# Minibinder design against an Actinomycetes MoaD/ThiS family protein

Target sequence: MEESLTAVTPGETAPGAVPGGAASSGEGQPAVTVRYWAAARAAAGCAEETFRGGTVGEVLESARAAHSDEPRFDKVLSICSLLLGEQPIGSRSPADVAVAEGDVVEVLPPFAGGTDV

Starting binder: SSPFDLEALEEIERELKEIFRENGEEEEAEMVEEIFEEIRRDKDLQRYAKPFVKLYQYYKENGYEMTLESARSMLKNFKLAIAFYKEDKRKAQ

Computed backbone of the complex, before any changes:
Amino acid sequence: MEESLTAVTPGETAPGAVPGGAASSGEGQPAVTVRYWAAARAAAGCAEETFRGGTVGEVLESARAAHSDEPRFDKVLSICSLLLGEQPIGSRSPADVAVAEGDVVEVLPPFAGGTDV
Amino acid sequence: SSPFDLEALEEIERELKEIFRENGEEEEAEMVEEIFEEIRRDKDLQRYAKPFVKLYQYYKENGYEMTLESARSMLKNFKLAIAFYKEDKRKAQ
């Protein structure tokens, strides 16, 4: 167990990179809770779920896959605002926002429609 | 975790009521008063409102101005938060 904590560092470039590092899926990645509010909770059919991923974007893609039989879920999620912990991710791309073990991504319907005035 | 920001909650209430009243939507303004009083009285319900209060603060810090459309969306979101809180509370009994 201790070896995995000291041998794997998120974002570390492996100068002697071993084959197969690019195909990692879920193992060793943070477990993140996705918590749904308001219309997002109605679309998800549950208050929260847990997925593994290295970024908010990866975690939300897992959520989309888990709800692929509900077209409303993807539509609602696509317009939601996201908080990581208590901080909105704002204009950052979810794919660029790293997560840590035990993080919570909060999914909220936005206050504004199509025009920000 | 940070404490619930009652001052921000009060600011949201004032802004929503102002927008609805300026647009002749008195029923919505009265509903805002009723809903926000319920949130102030119930610390467990405040947990359901907190994410939306945080999002509002972010919008204000970034220069967003509330419109009638955004006020309607906010009211809908707070109504749903209360509805889900009451459902969860009932299921826990």

All structures and effects on binding are computed predictions, not measurements.

## Binder helices 3 and 4 around target W37 and F111

Step 1. Should P51K+M74W be made, recognition of the target is predicted to deteriorate. On binder helix 3, K51 keeps the proline's packing against target W37 and L108 and adds E106. On helix 4, W74 rests on target F111, as the methionine does. These contacts do not explain the decline. The starting binder remains the reference, the design that each step builds on and is compared with.

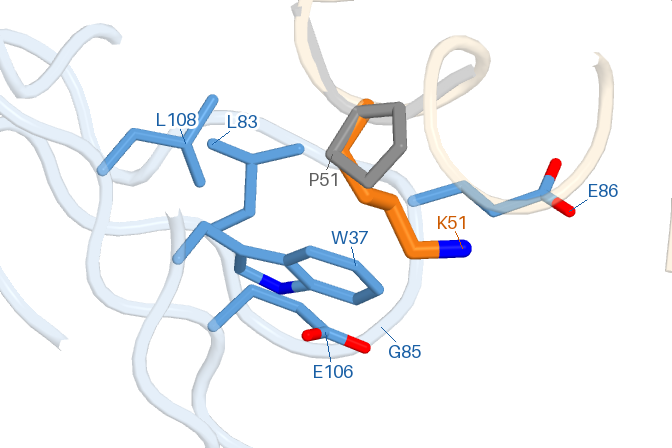
P51K near target W37, E106 and L108, with the old binder laid onto the new pose, the old side chain gray, the new one orange and target residues blue. The close-ups each come from a single predicted structure, whose polar contacts are dashed; the description keeps to bonds found in a majority of the models.

Step 2. If S73V+F84N is introduced, the predicted verdict for binding is impairment. On helix 4, V73 gives up the serine's contact with target F111. The binder's F84 covers target A38, R41 and A42, whereas N84 hydrogen-bonds to the A38 backbone, keeps R41 and loses A42. The polar contact may be poor compensation for the ring's broad surface.

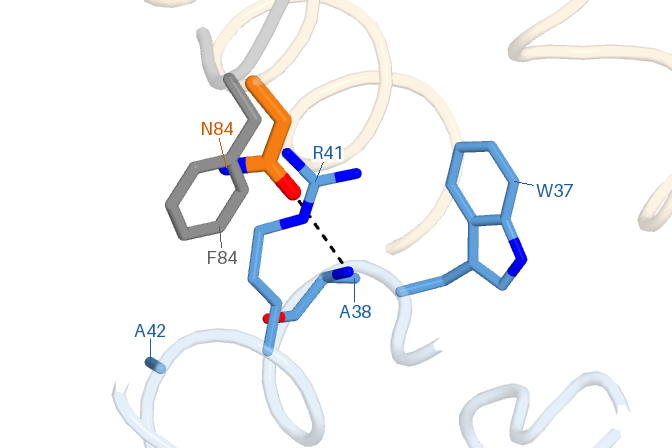
F84N beside target W37, A38, R41 and A42.

Step 3. Under Y58F+N77F, the modelled interface becomes much weaker. In the reference, binder Y58 lies against target loop residues P88 and G90, and binder N77 against target A38. Both replacements remove polar groups, but the variant cannot be placed reliably on the target, so the structural cause is unknown.

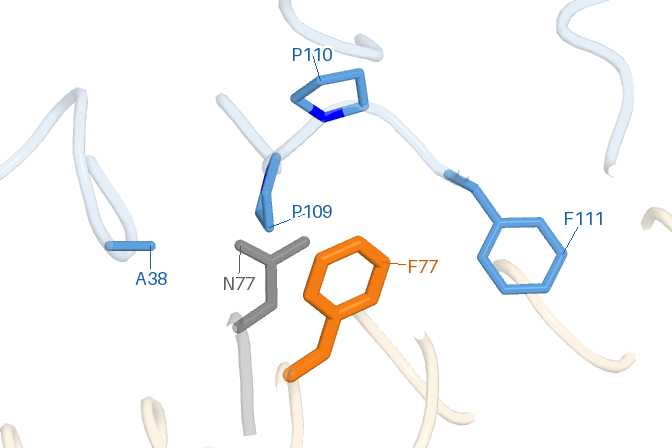
N77F with target A38, P109, P110 and F111.

Step 4. K54A+E69D makes predicted binding much weaker. Binder position 54, on helix 3, only grazes target L83, E86 and P88 as either lysine or alanine. On helix 4, shortening E69 removes a faint contact with target F111. Such small changes leave the large drop unexplained.

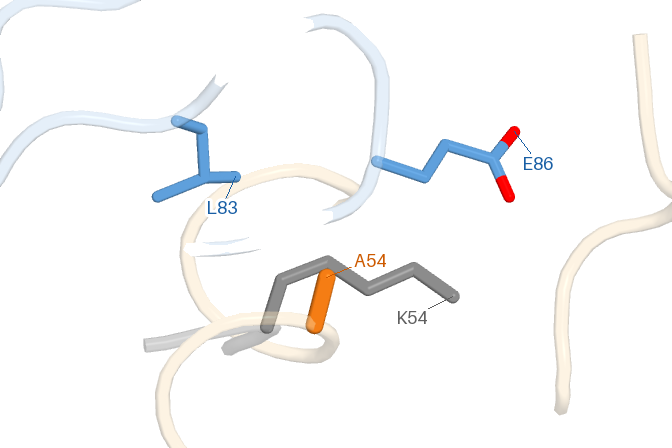
K54A near target L83 and E86.

Step 5. Should S70A+N77Y be made, recognition is expected to deteriorate sharply. On helix 4, A70 loses light contact with target F111 and A112, while Y77 leaves target A38 to lie on P109 and hydrogen-bond to the P110 backbone. New contacts form elsewhere, but binder Y48, F52 and L55 lose target W37, F111 and S81, respectively. Together with step 3, this suggests that an aromatic ring fits poorly at 77, though neither step tests it alone.

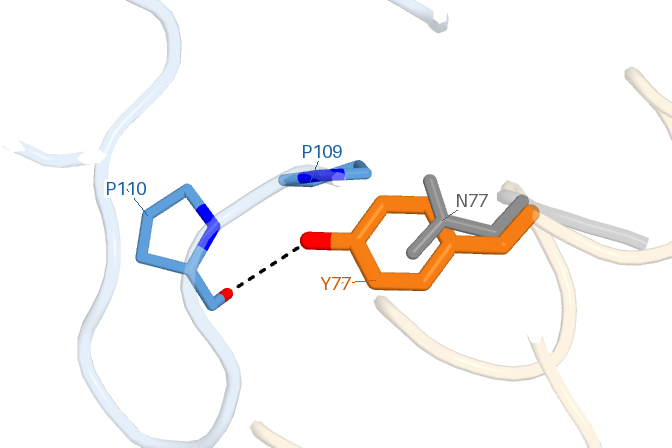
N77Y beside target P109 and P110, with the old binder laid onto the new pose.

Step 6. If F52N+L80I is introduced, the computed verdict is severe impairment. The binder's F52 normally reaches from helix 3 to target W37, L108, P109 and F111, while L80 on helix 4 meets target A38. A small amide probably suits that hydrophobic patch poorly, but the variant has no dependable pose to confirm this.

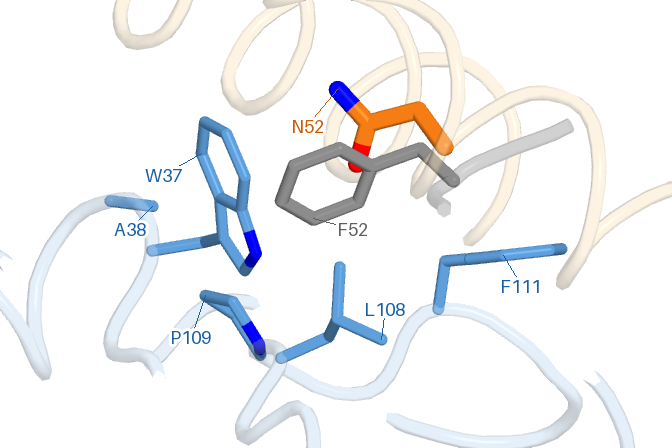
F52N among target W37, L108, P109 and F111.

Step 7. Under L80V+F84L, the predicted interface becomes far weaker. Binder V80 still touches target A38, but binder L84 trades target A38 and A42 for W37, keeping R41. Binder F52 also loses target F111, and binder Y59 its hydrogen bond to target S81. Hydrophobic character alone seems insufficient on this stretch of helix 4, where shape may matter too.

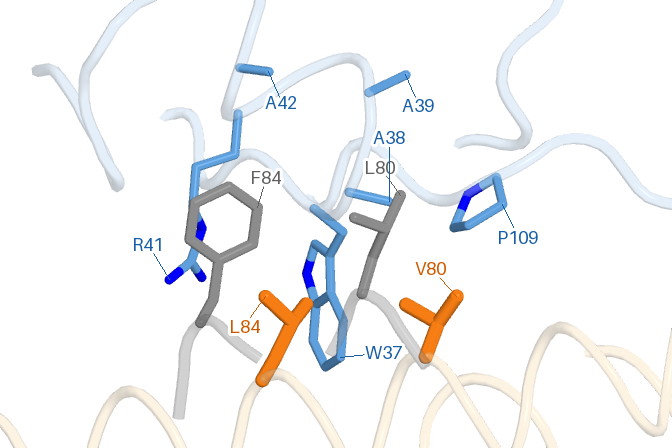
F84L and L80V near target W37, A38, R41 and A42.

## Binder helix 3 along target S81 to P88

Step 8. L55Y+S70I makes modelled binding much weaker. Binder Y55 keeps the leucine's contacts with target S81, L108 and F111 and adds P88, while binder I70 settles on target A112. However, binder Y59 no longer hydrogen-bonds to target S81, perhaps because the larger ring one helical turn away crowds it.

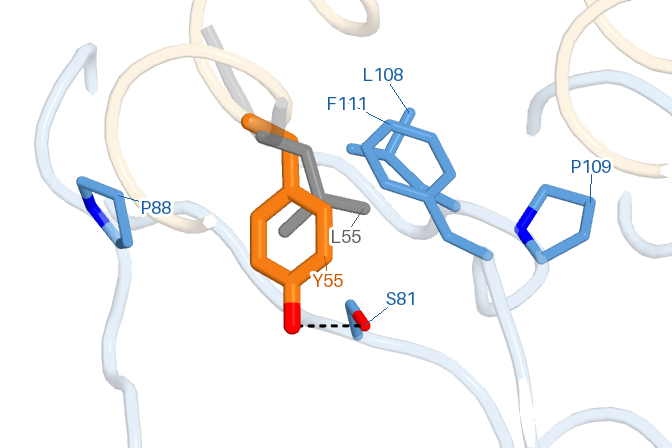
L55Y among target S81, P88, L108 and F111.

Step 9. Should S1T+L55P be made, predicted recognition deteriorates greatly. The binder's first residue brushes target E86 either way. Binder P55 meets only target L83, giving up S81, L108 and F111. Proline has less reach than leucine and lacks the backbone NH that helices use for hydrogen bonding, so it is the likelier cause.

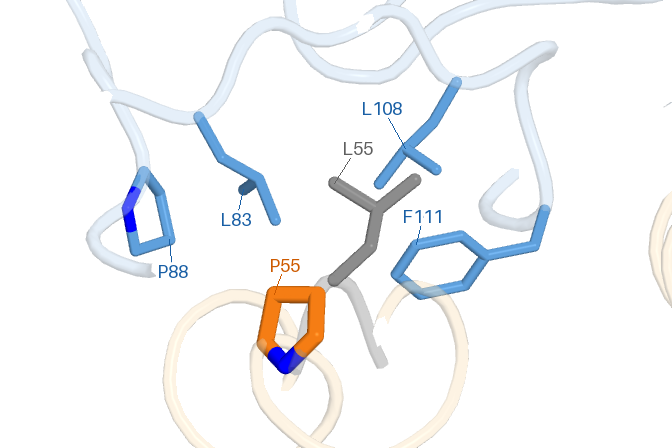
L55P near target L83, P88, L108 and F111, with the old binder laid onto the new pose.

Step 10. If K54R+L80I is introduced, the expected verdict is strong impairment. Binder R54 now lies against target E86 and hydrogen-bonds to its backbone, and binder I80 stays on target A38. As in step 7, binder F52 loses target F111 and binder Y59 its bond to target S81, which may outweigh the gains. The reference is still the starting binder.

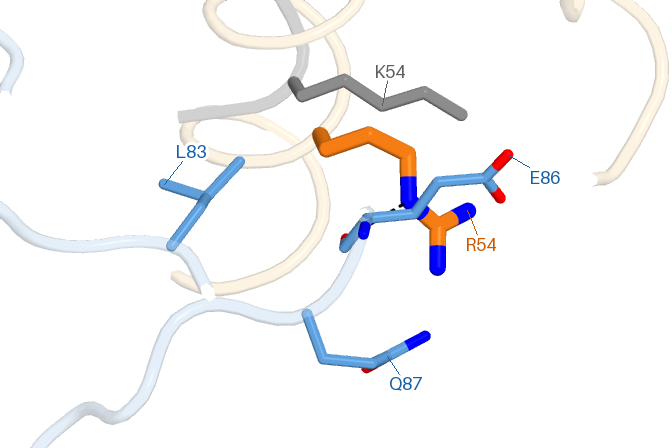
K54R beside target L83, E86 and Q87.

## The rim at target W37, A38 and E86

Step 11. Under E69S+A81E, the modelled interface becomes stronger. On helix 4, A81 has no stable contact, whereas E81 reaches target W37 and hydrogen-bonds to the backbone of A38. Glutamate plausibly suits this spot because its methylenes can lie against the indole while its carboxylate accepts a backbone NH. Binder S69 skims target D116 in place of F111, and its share of the gain is unknown. Both replacements enter the reference.

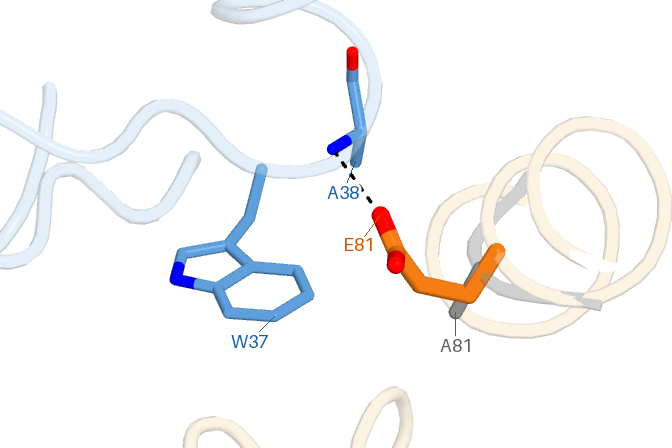
A81E beside target W37 and A38.

Step 12. Y48F+E81I makes predicted binding far weaker. On helix 3, F48 keeps the tyrosine's packing on target W37, but binder I81 loses both target W37 and the bond to A38. This supports a role for the glutamate's reach and polar tip, although the missing hydroxyl at 48 could also contribute.

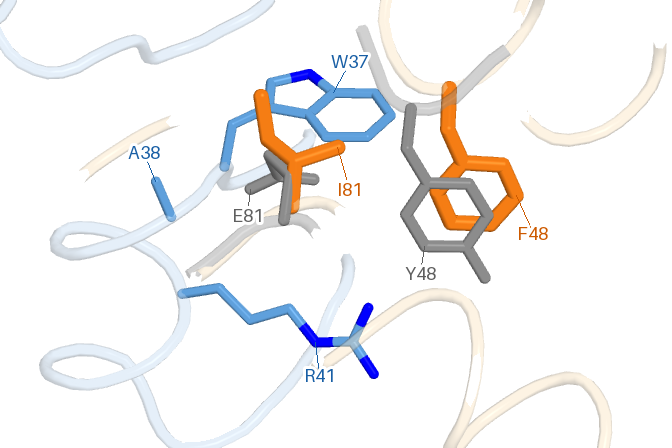
Y48F and E81I near target W37, A38 and R41.

Step 13. Should Y48N+K54R be made, recognition is predicted to continue essentially unaltered. Binder N48 still touches target W37, suggesting that this contact needs no ring. Binder K54 forms a salt bridge with target E86 in the current reference, and R54 exchanges it for packing on target L83. Gains and losses may cancel, and the pair is not adopted.

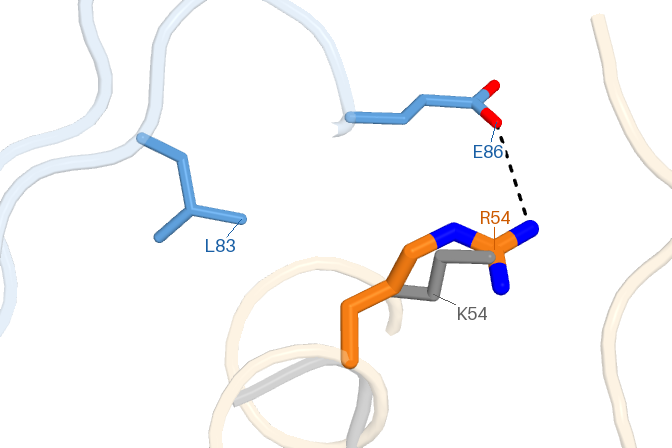
K54R near target L83 and E86.

Step 14. If Y48N+F78A is introduced, the computed verdict is improvement. Binder N48 stays on target W37, and position 78 on helix 4 has no lasting target contact before or after. The pose shifts: binder L55 gains target L83, and binder N77 gains packing on target P109 and a bond to the A39 backbone, while binder F52 and S73 lose target F111. Comparison with step 13 hints that less bulk at 78 helps the helices reseat, but those variants also differ at 54. Both replacements join the reference.

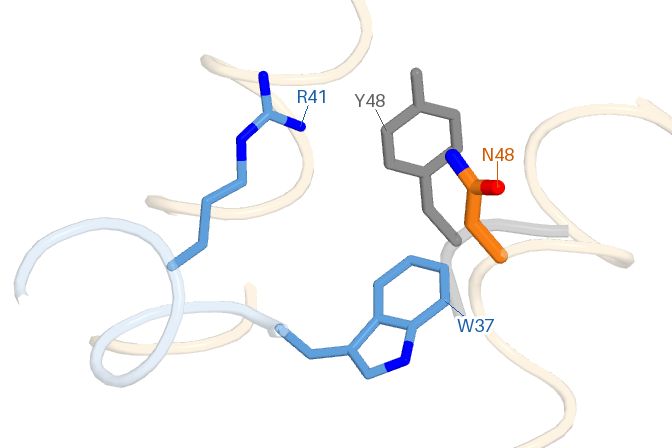
Y48N near target W37 and R41.

## Charged contacts at target E86 and R41

Step 15. Under N48A+K50F, the predicted interface becomes much weaker. Binder A48 still meets target W37. On helix 3, F50 rests on target E86 but cannot form the lysine's salt bridge. The pose moves, and binder S2 loses its hydrogen bonds to that same glutamate. Depriving a carboxylate of polar partners is a plausible cost.

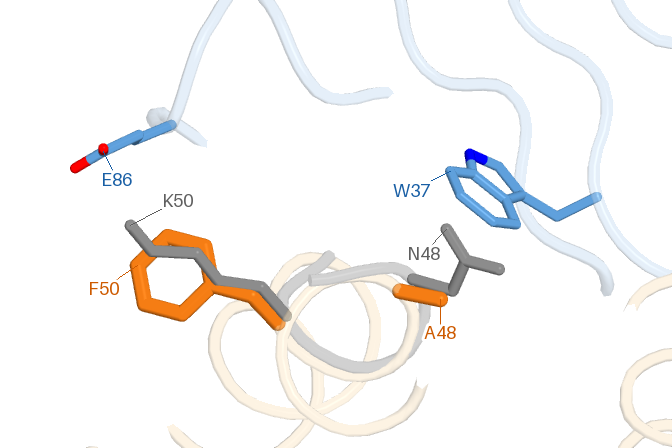
N48A and K50F with target W37 and E86.

Step 16. M74T+F84E makes computed binding much weaker. Binder T74 keeps target F111 and hydrogen-bonds to the A112 backbone. Binder E84 forms a salt bridge with target R41 but leaves A38 and A42. The pose shifts, with binder L55 and Y56 losing target F111 as binder F52 regains it. The new polar contacts apparently do not repay the lost packing, and the reference stands.

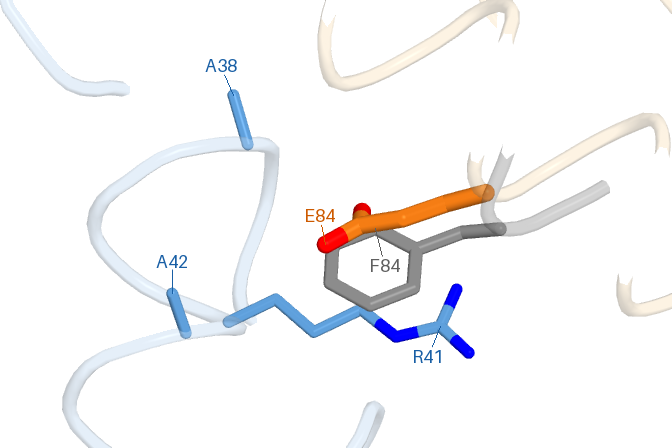
F84E beside target A38, R41 and A42.

## The whole interface

The best design is that of step 14, which carries Y48N+E69S+F78A+A81E. Its interface is modelled with confidence, and it is predicted to bind better than the starting binder.

Final binder: SSPFDLEALEEIERELKEIFRENGEEEEAEMVEEIFEEIRRDKDLQRNAKPFVKLYQYYKENGYEMTLSSARSMLKNAKLEIAFYKEDKRKAQ

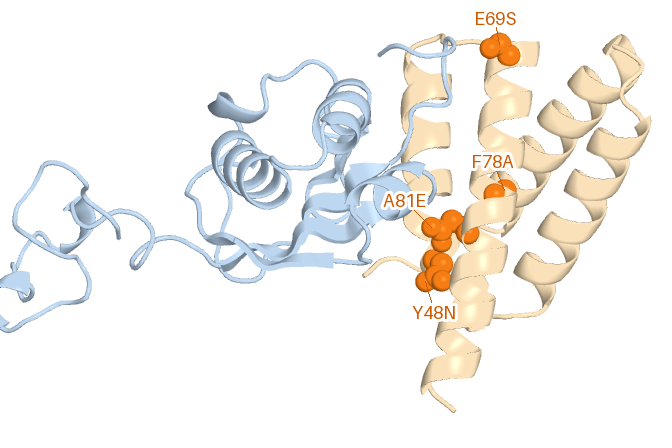
The final complex, with the target pale blue, the binder pale orange and side chains that differ from the start as orange spheres.

Because every step pairs two replacements, preferences at single positions are inferences. The predictions favor a hydrophobic center on binder helix 3, with P51 and F52 against target W37 and L108, and a leucine at 55 spanning target S81, L83, P88, L108 and F111. Binder tyrosines 56, 58 and 59 extend this surface, the last hydrogen-bonding to target S81.

On binder helix 4, they favor asparagine at 77 and glutamate at 81 for bonds to the target backbone at A39 and A38, leucine at 80, and phenylalanine at 84 over target A38, R41 and A42. At the edges, binder S2, K50 and K54 give target E86 polar partners, and binder D88 pairs with target R41. The smaller binder residues N48, S69 and A78 are accommodated.

The predictions disfavor aromatic rings at binder positions 50 and 77, asparagine at 52, proline or tyrosine at 55, beta-branched residues at 80 and 81, and giving up the ring at 84, even for a new hydrogen bond or salt bridge.